# Redesigning a two-helix binder against DinB

The target is the bacterial damage-inducible protein DinB.

Target sequence: MDGSMFLPEFDHEFAETRRALERVPEDKFDWKPHEKSFSLHDLAAHLAEVPNWTGVTINMDVFDLDEPYERVVPETKDEILAHFDKGVAEARTILEGTSGDTLMQTWTMKQNGEVALSMPKAAVLRSFILNHNVHHRAQLGLYLRMLDVPVPGHYGPSADETM

Starting binder sequence: HSAAEELLMRKPEIEQYTMELYFELAELKQSPNQNESIEEMIADVEESLAMLKRVRESDDPEEALRIWEEVKNR

A model of the two together, with the target as the first chain:
Amino acid sequence: MDGSMFLPEFDHEFAETRRALERVPEDKFDWKPHEKSFSLHDLAAHLAEVPNWTGVTINMDVFDLDEPYERVVPETKDEILAHFDKGVAEARTILEGTSGDTLMQTWTMKQNGEVALSMPKAAVLRSFILNHNVHHRAQLGLYLRMLDVPVPGHYGPSADETM
Amino acid sequence: HSAAEELLMRKPEIEQYTMELYFELAELKQSPNQNESIEEMIADVEESLAMLKRVRESDDPEEALRIWEEVKNR
Repeated sequence: MDGSMFLPEFDHEFAETRRALERVPEDKFDWKPHEKSFSLHDLAAHLAEVPNWTGVTINMDVFDLDEPYERVVPETKDEILAHFDKGVAEARTILEGTSGDTLMQTWTMKQNGEVALSMPKAAVLRSFILNHNVHHRAQLGLYLRMLDVPVPGHYGPSADETM
Repeated sequence: HSAAEELLMRKPEIEQYTMELYFELAELKQSPNQNESIEEMIADVEESLAMLKRVRESDDPEEALRIWEEVKNR
């Protein structure tokens, strides 16, 4: 099993995420369902960043939580979509070029000079990229529903669709 | 069923939850906006991870199970 085995799922799931991001109402960016929740802007920007974790997983063996990261803050809906598209294209290229041997290599997350968790890169791709995308996309769907924006049917038609 | 046996049965669930919290921490630390709300979420996750460290390091299975139940309900 090499990285290309992920591509059918990757392509489908991130295309579905793009459809949800396209529905984000920019005039509601500051809205949040609760003071301890992501704002709509924070959630959408977060979703747009998920594909970039592919490179963090595949091209790095050690990820240190205490190291500073350079952040891109997309300020508009168009910037969020552009950031997402760039990240998806880059992640797709990385997956296409990734061997099965690389996927079985250990990825290590460190915090405070200590190992926080360690697992095969394939497991990180599954948990941190693919499953996280679906999780946050579901959160976005709930946000869109609460804002009275039509929610895409990701796994089937809407409940009010006529037979 | 003893506390030690119960803790052993819970171990995969505890490890999975710990992994999920570390991934959440990484995502929060990489959030484009590092506002006060995100900082509060980070602190909350770090507190839960500290509790899970106590679960992992405890020599007392009854204490470990009590802490596990507390962190699950946060």

Every structure, contact and outcome described here is computed rather than measured, so each statement about binding is a prediction.

## E46I

The first variant changes Glu46, in the binder's second helix, to isoleucine. It is predicted to be neutral. In the baseline, Glu46 only grazes the target's Gln111, and Ile46 does the same. Exchanging a charged side chain for a greasy one probably matters little here because the position has so little contact with the target. A few small contacts shift elsewhere, including a new hydrogen bond from binder Ser31 to target His46, without a predicted net benefit. The starting design stays the baseline.

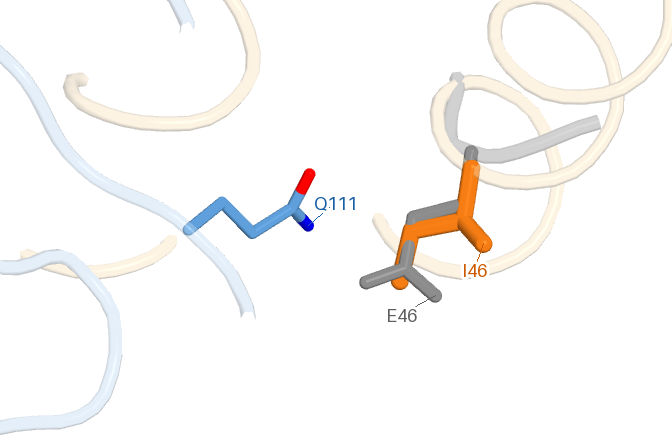
Close-up of E46I, with the old side chain in gray, the new one in orange and the target's Gln111 in blue. These views use one predicted model apiece and draw its polar contacts as dashes; a bond that most other predictions lack is treated as absent in the text.

## K29F/N33L

This variant replaces Lys29, near the end of the binder's first helix, with phenylalanine, and Asn33, in the loop between the helices, with leucine. The pair is predicted to be strongly deleterious. In the baseline, the backbone of Lys29 hydrogen-bonds to the target's Arg71, and Asn33 hydrogen-bonds to the target's Asp42. The model finds no trustworthy placement for the variant, so its new contacts cannot be read. Leucine cannot replace the hydrogen bond to Asp42, which may contribute to the loss, but the two edits are not separated. The baseline is unchanged.

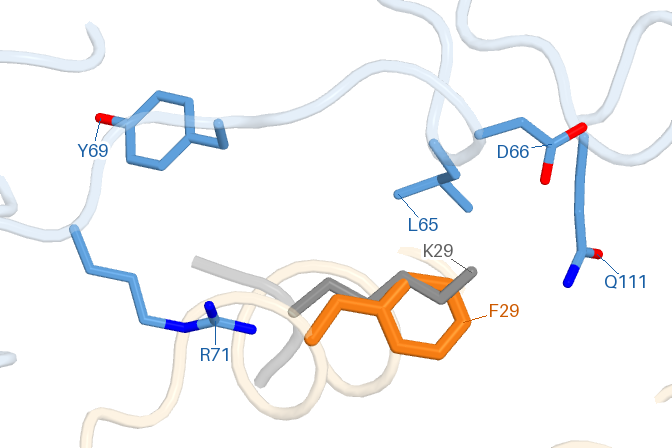
Close-up of K29F, with the target's Leu65, Asp66, Tyr69, Arg71 and Gln111.

## L8A/Y22W

Two positions in the first helix change: Leu8 becomes alanine and Tyr22 becomes tryptophan. Together they are predicted to strengthen binding. Residue 8 has no steady contact with the target before or after. Tyr22 packs against the target's Met109, Ala116 and Leu117; Trp22 keeps all three and adds Leu65 and Gln111. The larger aromatic surface of tryptophan is a likely source of the gain, though no variant tests it apart from L8A. Binder Ala26 also picks up Met109, while binder Pro32 loses Val73. Both edits are carried into the new baseline.

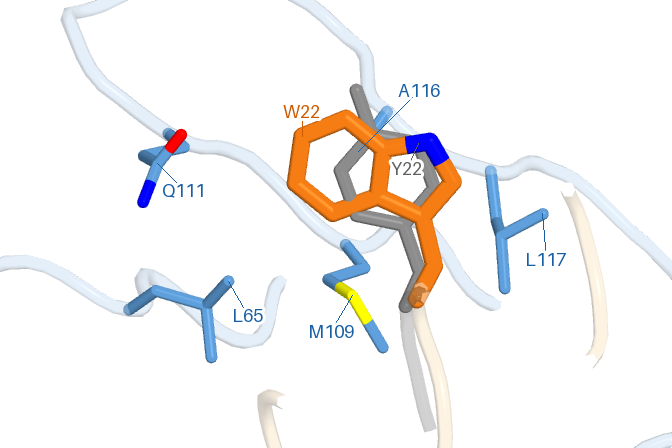
Close-up of Y22W, with the target's Leu65, Met109, Gln111, Ala116 and Leu117.

## A26I/E27H/L28V/N33Q

Three neighbors in the first helix change, Ala26 to isoleucine, Glu27 to histidine and Leu28 to valine, along with Asn33 to glutamine in the loop. The predicted effect is strongly negative. Ile26 keeps the target's Met109 and gains Trp53 and Leu65, but loses Phe128. His27 gives up Trp53, Phe128 and a hydrogen bond to His132, touching Phe38 and His46 instead. Val28 still packs on Phe38. Gln33 loses its hydrogen bond to Asp42 and only brushes Asp30 and Lys32. That lost polar contact may be part of the problem, but the four edits cannot be ranked by blame. The baseline stands.

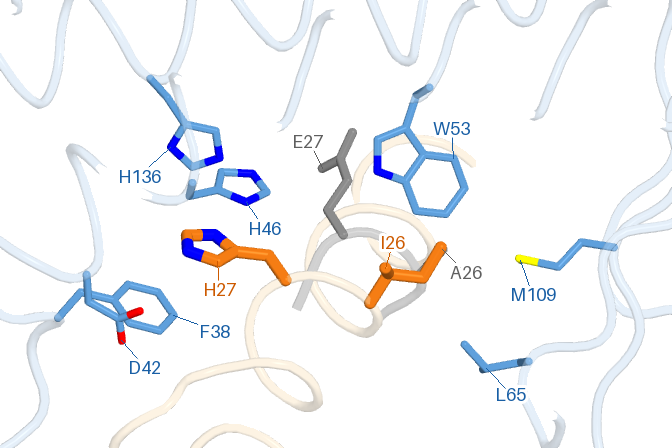
Close-up of A26I and E27H, with the target's Phe38, Asp42, His46, Trp53, Leu65, Met109 and His136.

## Q30R

Gln30, at the end of the first helix, becomes arginine. This single edit is predicted to be beneficial. Gln30 packs on the target's Trp53, Phe63 and Tyr69 and hydrogen-bonds to Trp53. Arg30 keeps the packing but not the hydrogen bond, and some contacts of binder Phe23 and Leu25 also disappear. The contact list therefore does not account for the gain; arginine's positive charge may help beside these aromatic residues. Q30R joins L8A/Y22W in the baseline.

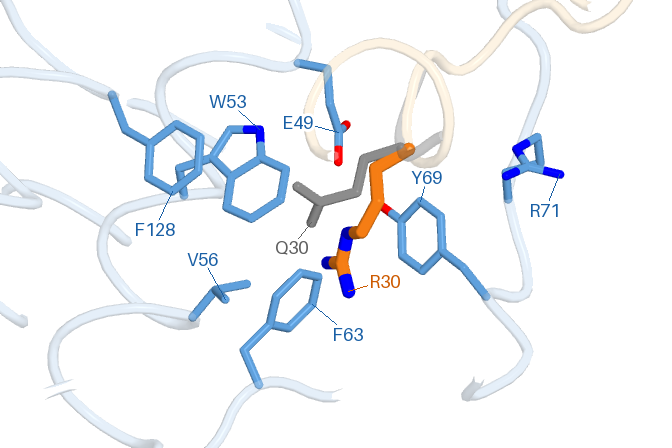
Close-up of Q30R, with the target's Glu49, Trp53, Val56, Phe63, Tyr69, Arg71 and Phe128.

## R30W

The same position now goes from arginine to tryptophan. The edit is predicted to weaken binding strongly. Trp30 retains the target's Trp53, Phe63 and Tyr69 and even adds Val56 and Phe128. Nearby, however, binder Ala26 loses its contacts with Trp53 and Met109. More contact at one residue is evidently not enough in this prediction. Tryptophan is bulky and lacks arginine's charge, and either property could be behind the loss. Arg30 stays in the baseline.

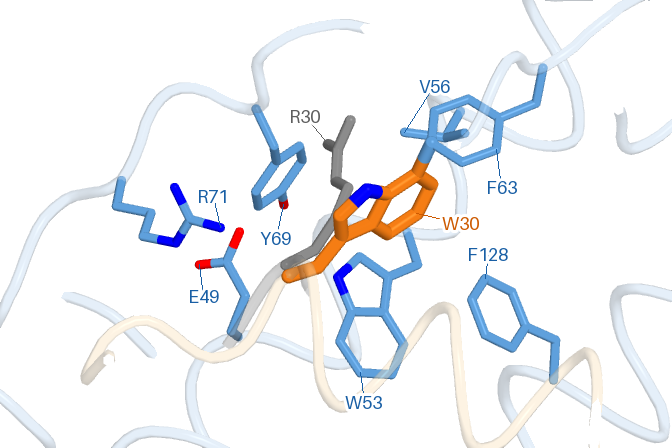
Close-up of R30W, with the target's Glu49, Trp53, Val56, Phe63, Tyr69, Arg71 and Phe128.

## K29F/P32E

Lys29 again becomes phenylalanine, this time with Pro32, in the loop, changed to glutamate. A large predicted loss follows. In the baseline, the backbone of Lys29 hydrogen-bonds to the target's Arg71, while Pro32 packs on Ala45 and Glu49. The model does not settle on a reliable position for the variant, so the fate of those contacts is unknown. Placing a negative glutamate where proline meets the target's own Glu49 could cause repulsion, but K29F may be equally responsible. The baseline is kept.

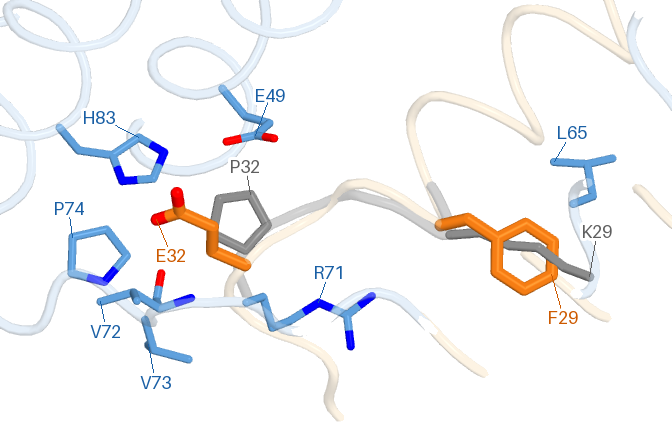
Close-up of K29F and P32E, with the variant laid onto the earlier design's pose and the target's Glu49, Leu65, Arg71, Val72, Val73, Pro74 and His83.

## N33Y

Asn33, in the loop, becomes tyrosine. On its own, this edit is predicted to be deleterious. Asn33 packs on the target's Asp42 and hydrogen-bonds to it. Tyr33 still packs on Asp42 and reaches further, to His41, Ala45 and Val73, with hydrogen bonds to His41 and to the backbone of Pro74. What it lacks is the hydrogen bond to Asp42, and the likeliest reading is that the new contacts do not make up for it. Asn33 remains in the baseline.

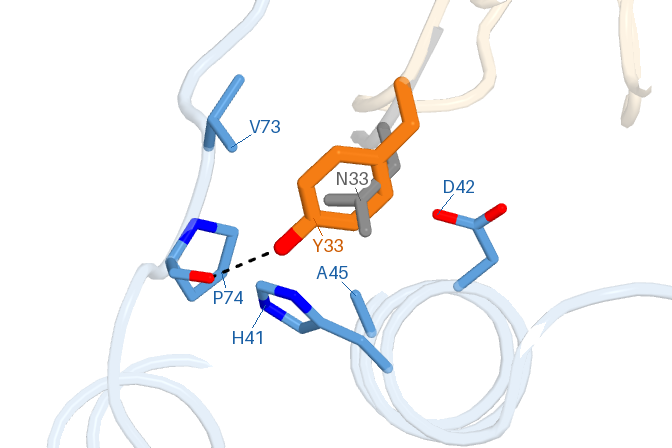
Close-up of N33Y, with the target's His41, Asp42, Ala45, Val73 and Pro74.

## A26V

Ala26, in the first helix, becomes valine, a small increase in size. The predicted effect is nevertheless strongly negative. Ala26 packs on the target's Trp53, Met109 and Phe128; Val26 keeps all three and adds Phe63 and Leu65. Around it, binder Trp22 loses Leu65, Arg30 loses Trp53, and Ser31 loses its hydrogen bond to His46. The extra bulk probably disturbs these neighbors, costing more than the added contact returns. The baseline keeps alanine.

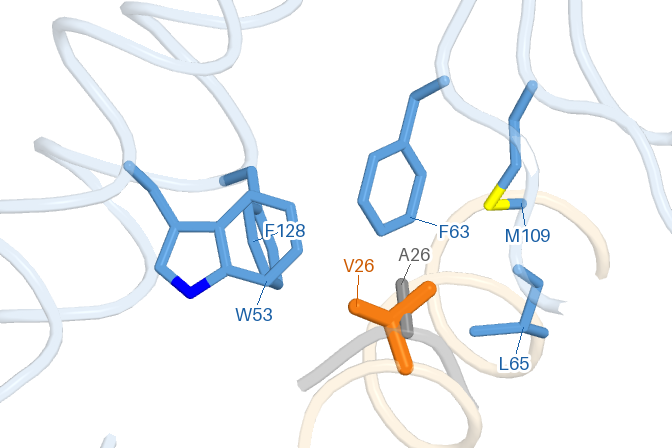
Close-up of A26V, with the target's Trp53, Phe63, Leu65, Met109 and Phe128.

## W22H/R30K

Trp22 becomes histidine and Arg30 becomes lysine, both in the first helix. The pair is predicted to weaken binding. Trp22 packs on the target's Leu65, Met109, Gln111, Ala116 and Leu117, of which His22 retains only Ala116. Lys30 keeps Phe63 and Tyr69, loses Trp53 and gains a hydrogen bond to the backbone of Glu67. The smaller, more polar histidine gives up much of the packing and is a plausible main cause, but the pair does not isolate it. Neither edit is carried forward.

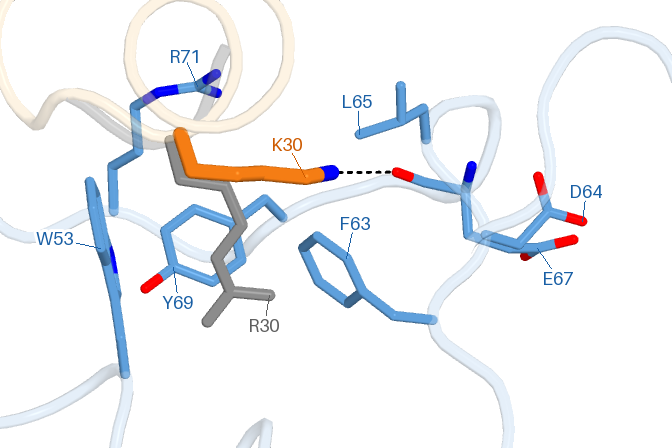
Close-up of R30K, with the target's Trp53, Phe63, Asp64, Leu65, Glu67, Tyr69 and Arg71.

## F23V/A26Y/E27H/P32V

In the first helix, Phe23 becomes valine, Ala26 tyrosine and Glu27 histidine; in the loop, Pro32 becomes valine. The combination is predicted to be strongly deleterious. Phe23 packs on the target's Leu117, Met119, Ser127 and Phe128, whereas Val23 reaches only Phe128 and His132. Tyr26 loses Met109 and Phe128 while gaining Phe63 and Leu65. His27 gives up hydrogen bonds to His46, His132 and His136, and Val32 trades Ala45 and Glu49 for Val73. Loss of aromatic surface at position 23 may contribute, though four simultaneous edits hide their separate effects. The baseline is untouched.

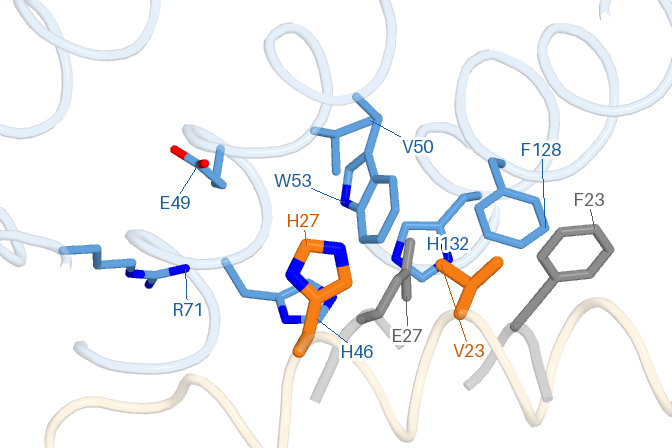
Close-up of F23V and E27H, with the target's His46, Glu49, Val50, Trp53, Arg71, Phe128 and His132.

## L28N/N33L

Leu28, in the first helix, becomes asparagine, and Asn33, in the loop, becomes leucine. This exchange of characters is predicted to be strongly deleterious. Leu28 packs on the target's Phe38, and Asn33 both packs on and hydrogen-bonds to Asp42. In the variant, neither position holds a steady target contact, and the whole binder shifts in the model. A polar residue facing Phe38 and a greasy one facing Asp42 both look like poor matches, but their shares cannot be told apart. The baseline stays put.

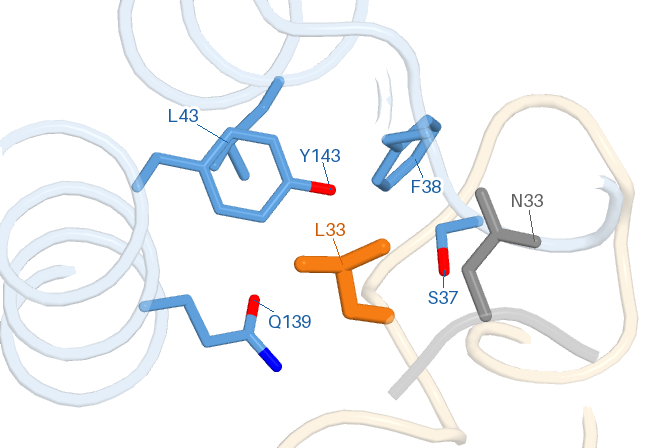
Close-up of N33L, with the old binder laid onto the new pose and the target's Ser37, Phe38, Leu43, Gln139 and Tyr143.

## Q34F/M41R

Gln34, in the loop, becomes phenylalanine, and Met41, in the second helix, becomes arginine. The predicted effect is negative. Residue 34 packs on the target's Arg71 in both versions. Met41 packs on Ser37 and Phe38, while Arg41 has no steady contact with the target. Replacing a hydrophobic side chain with a charged one near Phe38 is a reasonable explanation, although Q34F is not excluded. Both edits are left out of the baseline.

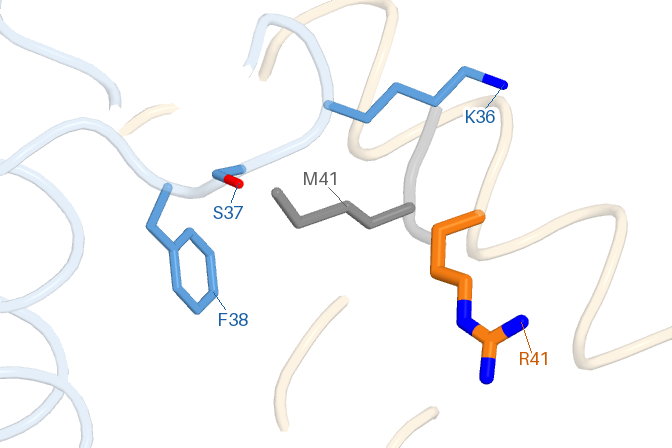
Close-up of M41R, with the target's Lys36, Ser37 and Phe38.

## F23D

Phe23, in the first helix, becomes aspartate, with no other change. The edit is predicted to weaken binding. Phe23 packs on the target's Leu117, Met119, Ser127 and Phe128. Asp23 keeps Phe128, adds His132 and forms hydrogen bonds to Ser127 and His132, but loses Leu117 and Met119. The small, charged side chain probably cannot repay the lost hydrophobic packing with its new polar contacts. Phe23 is retained.

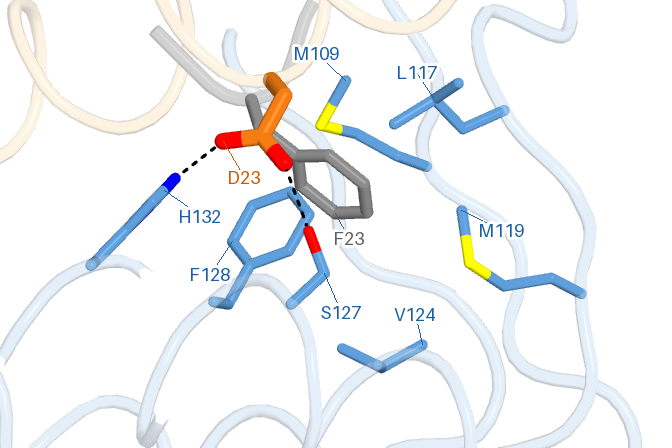
Close-up of F23D, with the target's Met109, Leu117, Met119, Val124, Ser127, Phe128 and His132.

## W22N/A26V/E27K/M41E

Three first-helix residues change, Trp22 to asparagine, Ala26 to valine and Glu27 to lysine, while Met41 in the second helix becomes glutamate. A large loss is predicted. Asn22 keeps the target's Met109 and Ala116 and hydrogen-bonds to the backbone of Ala116, but loses Leu65, Gln111 and Leu117. Lys27 packs on three target histidines without Glu27's hydrogen bonds to them, and Glu41 merely grazes Lys36. A26V alone is already predicted to be strongly harmful in this baseline, so it probably contributes; the other three remain unresolved. The baseline does not move.

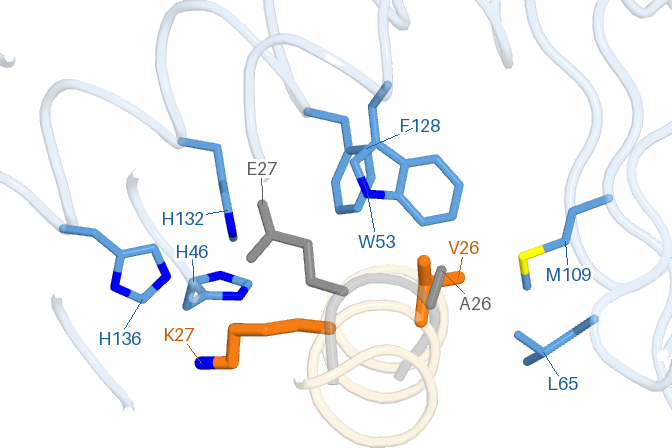
Close-up of A26V and E27K, with the target's His46, Trp53, Leu65, Met109, Phe128, His132 and His136.

## M19E/E27M/K29R/S37T

The first helix takes three edits, Met19 to glutamate, Glu27 to methionine and Lys29 to arginine; the second helix takes one, Ser37 to threonine. As a set, they are predicted to be beneficial. Glu19 still packs on the target's Met119. Met27 exchanges hydrogen bonds to His46, His132 and His136 for packing on Val50, Trp53, Phe128 and His132. Arg29 keeps the backbone hydrogen bond to Arg71 and adds a salt bridge with Asp66 and a side-chain hydrogen bond to the backbone of Leu65. Thr37 hydrogen-bonds to Lys32 and packs on Lys36. The opposite charges of Arg29 and Asp66 offer one plausible source of the gain, but credit belongs to the set. All four edits enter the baseline.

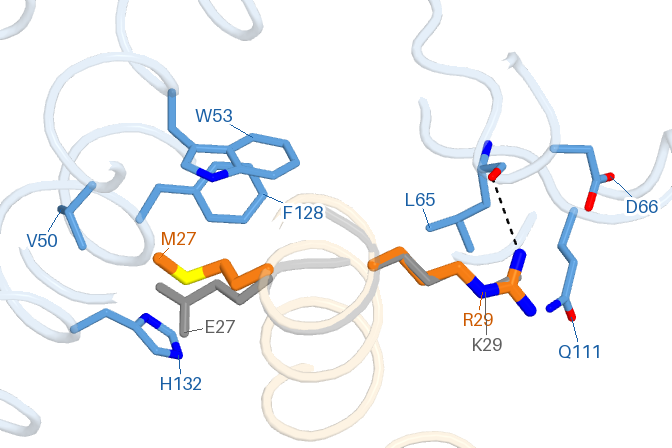
Close-up of E27M and K29R, with the target's Val50, Trp53, Leu65, Asp66, Gln111, Phe128 and His132.

## F23W/L25H/M27I/I38P

Phe23 becomes tryptophan, Leu25 histidine and Met27 isoleucine, all in the first helix, and Ile38 in the second becomes proline. The variant is predicted to be strongly deleterious. In the baseline, Phe23 packs broadly from the target's Leu117 to His132, Met27 packs on Val50, Trp53, Phe128 and His132, and Ile38 packs on Phe38 and Asp42; Leu25 makes only slight contact. No dependable arrangement emerges for the variant, so its contacts cannot be compared. Proline tends to disrupt helices, which makes I38P a suspect, not a proven cause. The baseline is retained.

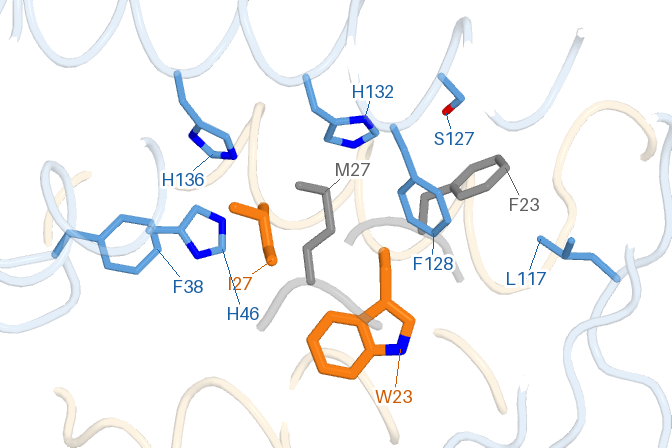
Close-up of F23W and M27I, with the variant laid onto the earlier design's pose and the target's Phe38, His46, Leu117, Ser127, Phe128, His132 and His136.

## W22Q/A26V/R30N/I38T

Trp22 becomes glutamine, Ala26 valine and Arg30 asparagine in the first helix, while Ile38 becomes threonine in the second. Another large loss is predicted. Gln22 keeps the hydrogen bond to the backbone of the target's Ala116 but none of tryptophan's packing. Val26 adds Leu65 to alanine's contacts, Asn30 loses Phe63, and Thr38 no longer holds Phe38 or Asp42. The loss of large and hydrophobic side chains fits the result, with A26V a likely contributor given its earlier result alone. None of the edits is adopted.

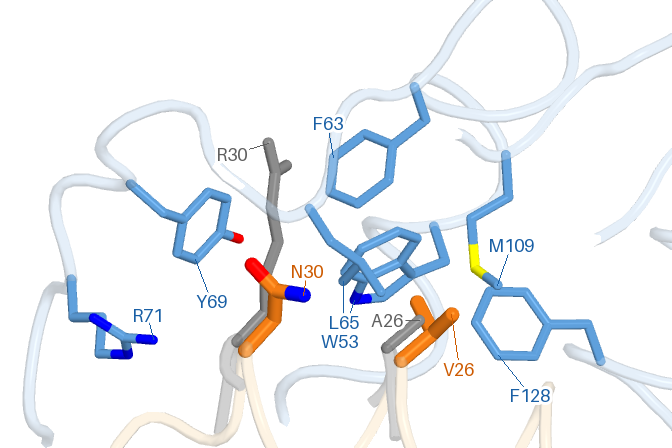
Close-up of A26V and R30N, with the target's Trp53, Phe63, Leu65, Tyr69, Arg71, Met109 and Phe128.

## The best design

The best design carries L8A/M19E/Y22W/E27M/K29R/Q30R/S37T, and its predicted improvement over the starting binder is large.

Final binder sequence: HSAAEELAMRKPEIEQYTEELWFELAMLRRSPNQNETIEEMIADVEESLAMLKRVRESDDPEEALRIWEEVKNR

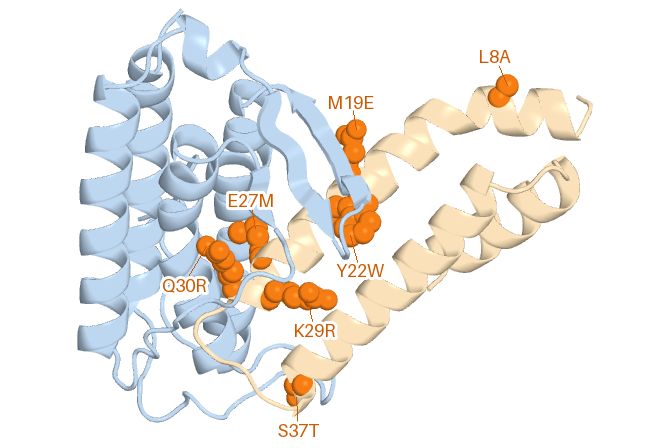
The whole final complex, with the target in pale blue, the binder in pale orange and the side chains that differ from the start as orange spheres.

## What this target wants from a binder

The predictions favor a first helix that presents broad hydrophobic and aromatic surface, with small or polar residues at particular points. At position 22, tryptophan suits the patch formed by the target's Leu65, Met109, Gln111, Ala116 and Leu117. Histidine, asparagine and glutamine there all appear in losing combinations, so their individual costs are uncertain. At position 23, phenylalanine is favored against Leu117, Met119 and Phe128; aspartate alone is predicted to be harmful, while valine and tryptophan are tested only in groups.

Position 26 calls for alanine. Valine alone brings a large predicted loss despite touching more of the target, and isoleucine and tyrosine fare no better in combinations. Position 30 favors arginine beside Trp53, Phe63 and Tyr69: it improves on glutamine by itself, and tryptophan is strongly disfavored by itself. Lysine and asparagine have only been tried alongside other edits.

In the loop, asparagine at position 33 is the best-supported choice, with its hydrogen bond to the target's Asp42. Tyrosine alone is predicted to weaken binding, and glutamine and leucine occur only in losing combinations. Proline at 32 is worth keeping, though no variant tests it alone.

Methionine at 27 and arginine at 29 belong to a favorable set, the first packing around Trp53 and Phe128, the second pairing with Asp66. Their separate value is unproven, as is that of Glu19 and Thr37. Leu28, Ile38 and Met41 all pack on the target's Phe38, and polar or charged replacements there accompany losses, again only in combinations. Position 46 appears tolerant.

The broader lesson is to avoid judging an edit by contact alone. R30W, N33Y and A26V each touch more target residues at the edited position, yet each is predicted to weaken binding. Here the predictions favor side chains that match their surroundings in size and polarity while leaving neighboring contacts intact.